A binder for this site on the TfoX N-terminal domain-containing protein had to satisfy two kinds of chemistry at once. Methionines and aromatic rings offered greasy surface, while the lysines and arginines beside them needed polar partners or access to water.

The target sequence: MTPEQTSLVERVRSLIADEPLVREVSMFGGRSVMVNEKMIVSALKNGGLLVRVDAGRHDELLERPGAVQAEMGPGRDMGPGWIEVSAEAISDDERLSSWIGIAMDHNRTVTGGLAHTPGTGSARLRDKPGS

The starting binder, a 68-residue helical miniprotein: DFNIYIKILLRILISLFKRGWISYDTAKRYYKRIEDVQEAADDGDDDPVGLAIMALFDELDDLIEANQ

All structures and changes in binding were predicted, not measured. Each mutant was compared with the parent sequence, meaning the best design up to that point.

The first mutant combined V37W, D46Y and L51W. Binder V37, in helix 2, had packed on target M72; in helix 3, D46 had grazed target F28 and L51 had rested on target L50. In silico, affinity declined sharply. No reliable pose emerged, perhaps because the interface could not accommodate so much aromatic bulk.

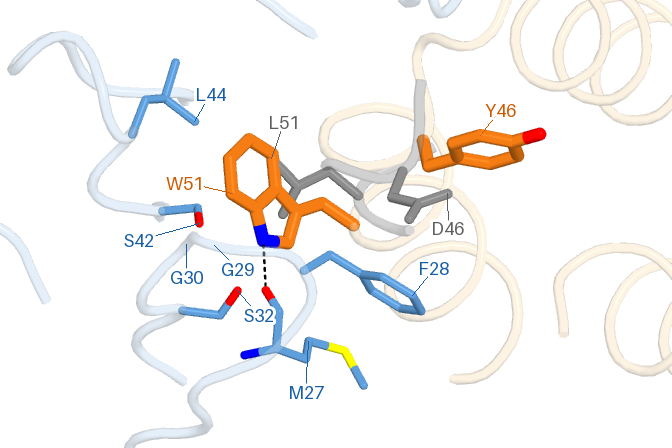
L51W and D46Y near target F28, S42 and L44, with old side chains gray, new ones orange and target residues blue. Each close-up shows one of several predicted models, with close polar atoms joined by dashes; only those that persist from model to model count as bonds in the text.

R33G and G50S altered a helix 2 arginine that hydrogen-bonded to the backbone of target M78 and a helix 3 glycine lying just against target F28. The predicted consequence was a large loss, with no trustworthy pose. Removing the hydrogen bond or crowding the ring could each have been responsible.

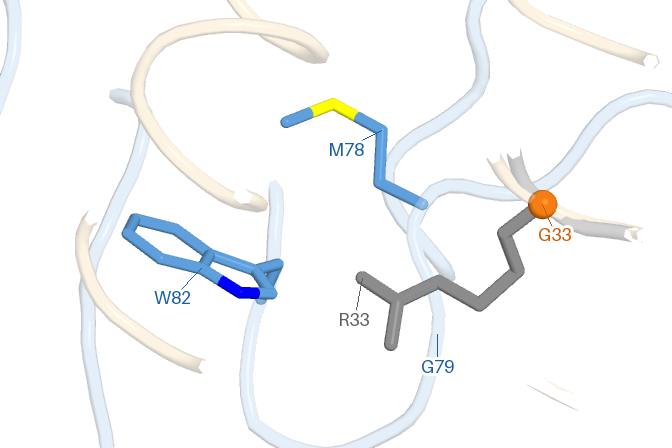
R33G, laid onto the parent's pose, with target M78, G79 and W82.

D58K reversed a helix 3 charge that had formed salt bridges with target K38 and R52, alongside a backbone hydrogen bond to K38. In the model, it looked like a downgrade. The binder shifted and its lysine settled on target M34, plausibly repelled by the basic pair.

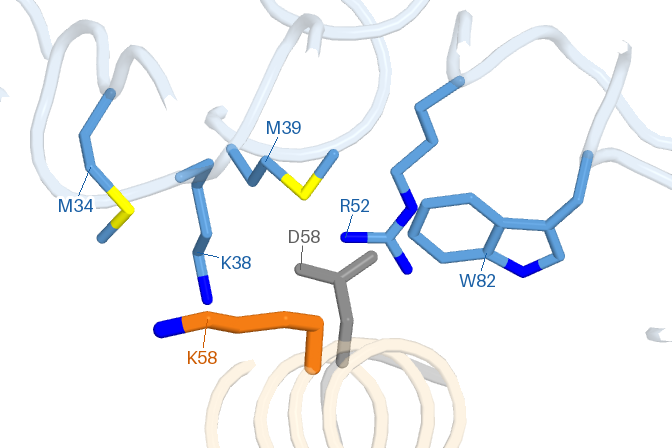
D58K with target M34, K38 and R52.

G50A, D58N and E65N came together in helix 3, changing the glycine by target F28, the aspartate bridging target K38 and R52, and a glutamate without a steady partner. The binding outlook was likely negative. With no dependable pose, the cost could not be assigned to any one substitution.

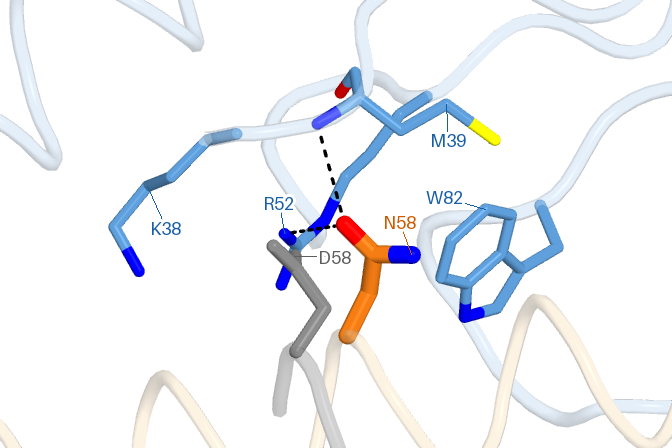
D58N with target K38, M39, R52 and W82.

R33A and A55T removed the arginine's bond to target M78 and enlarged a helix 3 alanine that sat on target W82. The pair was predicted to compromise affinity, and the pose was uncertain. Threonine's branched side chain may have fitted poorly, though the missing arginine could equally explain the loss.

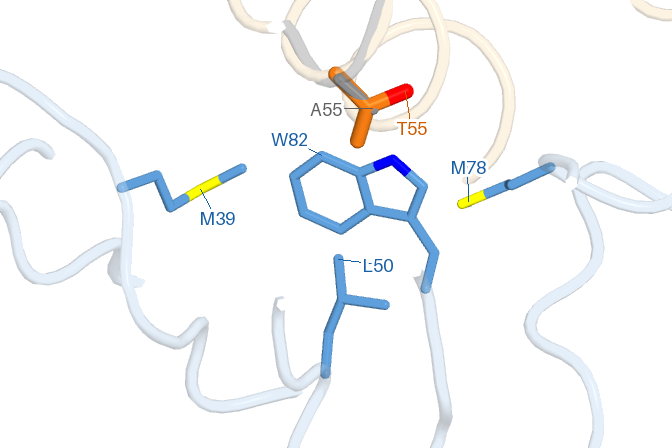
A55T among target M39, L50, M78 and W82.

D58Q and E59D changed the aspartate facing target K38 and R52 and the neighboring glutamate, which hydrogen-bonded to target W82. The modelled complex appeared more stable, and this mutant became the parent sequence. Binder Q58 packed on target K38 and W82 and hydrogen-bonded to the backbone of target M39. Binder D59 bridged to target R52 while bonding to and packing on W82, and binder E65 picked up target K38. The pair seemed to divide the work, with the amide reaching the backbone and the acid answering the charge.

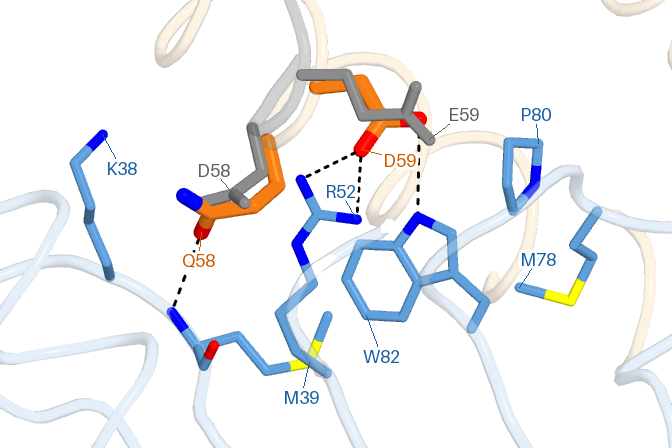
D58Q and E59D with target K38, M39, R52 and W82.

D61S removed a helix 3 salt bridge to target K38. Computed affinity improved, and the substitution was kept. The serine only brushed the lysine, so its contacts did not explain the gain; with binder D62 and E65 nearby, the acid may have been redundant.

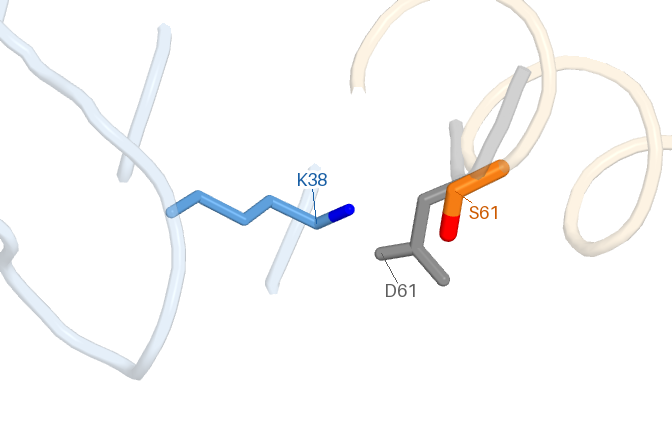
D61S beside target K38.

Q58L and D59W put hydrophobic side chains in place of the binder's polar links to target M39, R52 and W82. The predicted result was a heavy loss, without a credible pose. Neither newcomer could reproduce the amide's hydrogen bond or the salt bridge, a likely cause.

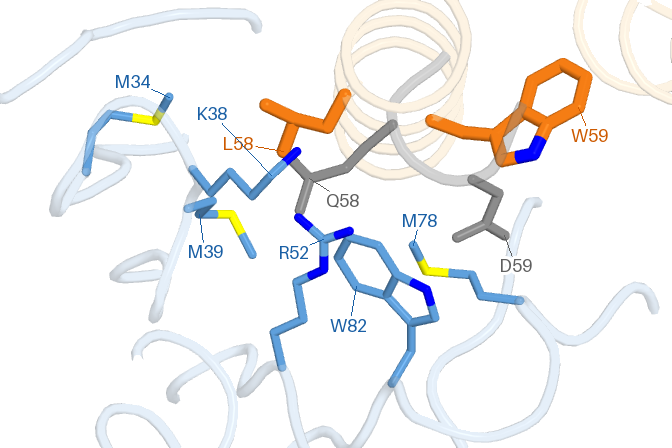
Q58L and D59W with target K38, M39, R52 and W82.

V37A trimmed the binder valine that packed on target M72. In silico it looked like an upgrade, and it joined the parent sequence. The alanine made only light contact with the methionine, suggesting that a smaller residue let helix 2 sit more comfortably.

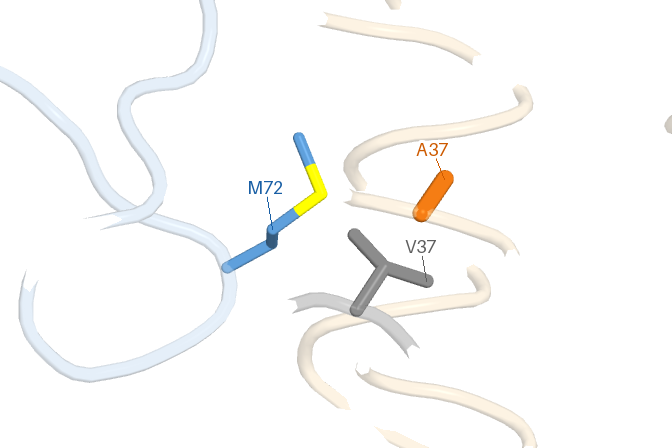
V37A beside target M72.

A40S and A52G changed a helix 2 alanine against target R76 and a helix 3 alanine against target M72 and M78. The binding outlook was likely positive, and both were carried forward. Binder S40 hydrogen-bonded to target R76 and the backbone of M72, while binder G52 only skimmed the methionines and A37 now packed on M72. The hydroxyl offered a plausible explanation, although the glycine might also have made room.

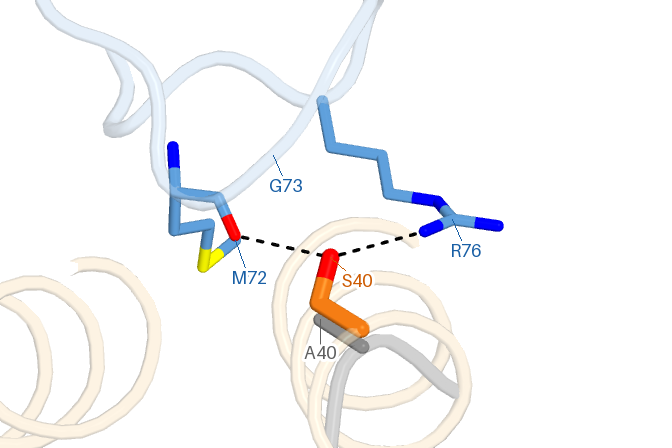
A40S with target M72, G73 and R76.

D47Y and A55Y, both in helix 3, replaced an aspartate that packed on target F28 and bridged to target K45, and the alanine on target W82. The pair was predicted to compromise affinity severely. Binder Y47 lay along target E71 to P74, while Y55 packed on target M39, L50, M78 and W82 and hydrogen-bonded to target S42. These new contacts apparently could not offset the lost salt bridge or the added bulk.

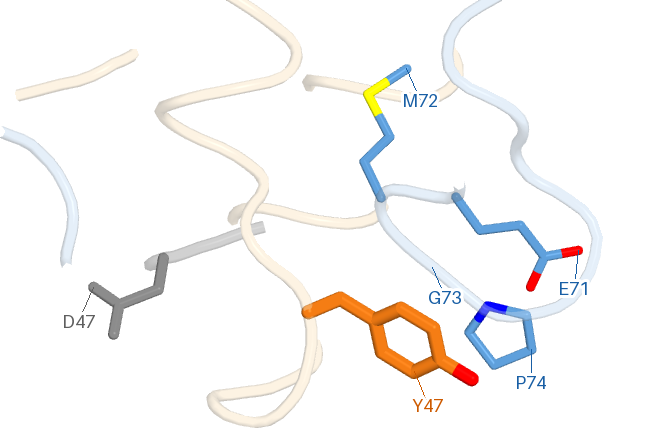
D47Y with target E71, M72, G73 and P74, the old binder laid onto the new pose.

D59Y, made alone, replaced the aspartate bound to target R52 and W82. The modelled complex appeared far less stable. The binder adopted a different pose in which the tyrosine had no steady partner, supporting the idea that this position needed an acid.

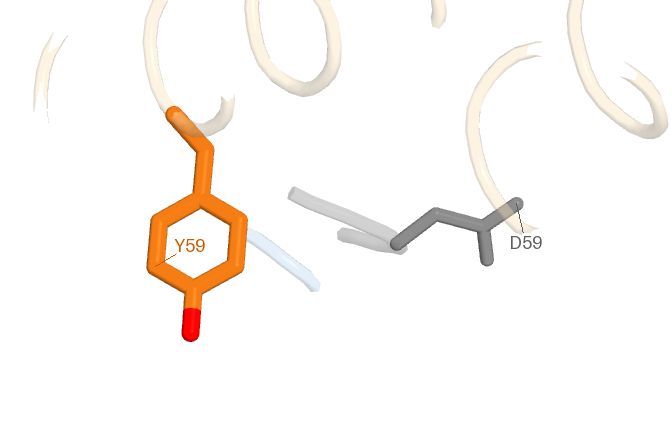
D59Y, the old binder laid onto the new pose, with no target residue close enough to draw.

K18R changed a helix 1 lysine with no lasting target contact. Computed affinity was on par with the parent sequence, which was retained. The arginine also stayed clear of the target, as might be expected away from the interface.

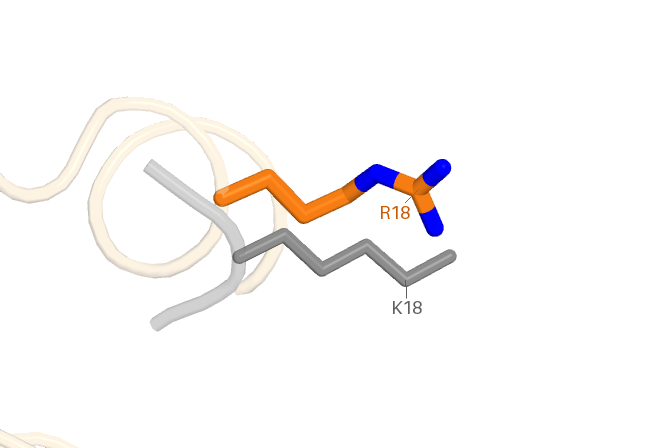
K18R, with no target residue close enough to draw.

D36W, D45Q and D46E changed a helix 2 aspartate packed on target R76, a loop aspartate grazing target G73 and P74, and the aspartate near target F28. They made no appreciable difference to predicted binding and were not kept. Binder W36 packed on target R76 and D77, Q45 touched only lightly, and E46 had no steady partner. Binder R33 traded its bond to target M78 for a salt bridge with target D77, so gains and losses may have cancelled.

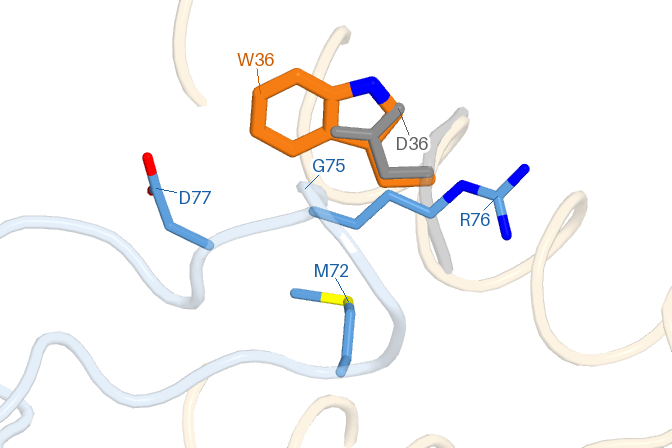
D36W with target M72, G75, R76 and D77.

Y5P, D43E and D45Y altered a helix 1 tyrosine away from the target, a helix 2 aspartate bridging to target R76, and the loop aspartate near target G73 and P74. In silico this looked like an upgrade, and it became the parent sequence. Binder P5 made no steady contact, E43 kept the bridge, and Y45 packed on target G73 and P74, though binder D62 lost its bridge to target R52. Aromatic rings pack well against proline and exposed backbone, making Y45 a plausible contributor.

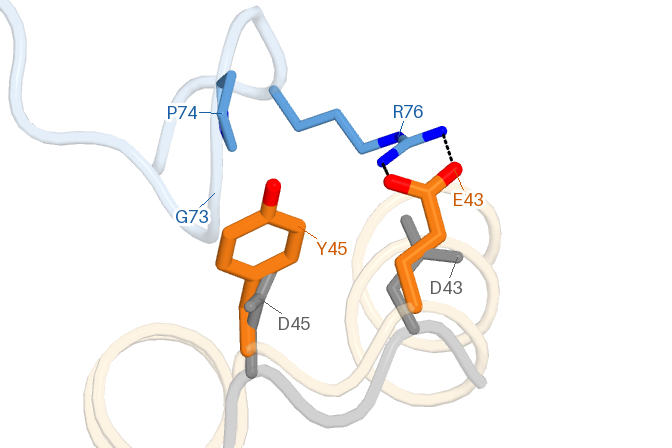
D45Y and D43E with target G73, P74 and R76.

E43D reverted the binder glutamate paired with target R76. It was predicted to spare affinity, and the parent sequence stood. Aspartate made the same bridge, suggesting that the preceding gain came from D45Y, Y5P or both.

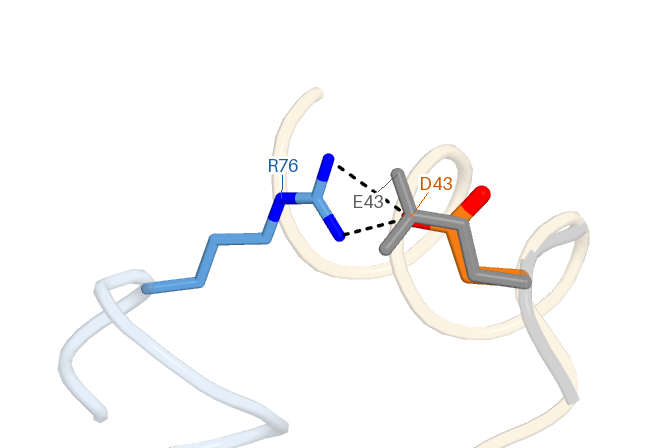
E43D beside target R76.

The best design carried Y5P, V37A, A40S, D43E, D45Y, A52G, D58Q, E59D and D61S. It was predicted to bind far better than the start, with a confidently modelled interface.

Its sequence: DFNIPIKILLRILISLFKRGWISYDTAKRYYKRIEDAQESADEGYDDPVGLGIMALFQDLSDLIEANQ

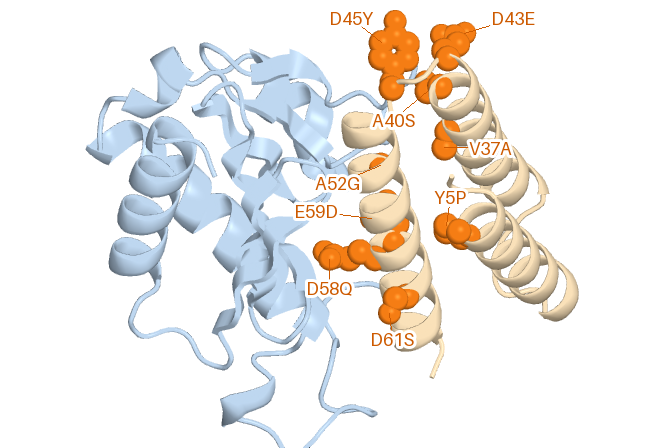
The final complex, target pale blue and binder pale orange, with side chains that differ from the start as orange spheres.

The predictions favored small binder residues around target M72: alanine at 37 and, tested together, serine at 40 and glycine at 52. Nearby, the best design laid a ring at binder 45 on target P74 and held R33 against the backbone of target M78. Binder F2, L51 and M54 covered target F28, and A55 rested on target W82.

Charge was favored in particular places. Acids at binder 39 and 43 met target R76, with either acid serving at 43. Acids at binder 47 and 59 met target K45 and R52, respectively, and those at 62 and 65 met target K38. Binder 58 did well as glutamine alongside D59, and 61 as serine.

The predictions argued against lysine at binder 58 and aromatics at 59. With less certainty, since these substitutions came in combinations, they also disfavored removing binder R33 or adding bulk at binder 37, 47, 50, 51 and 55.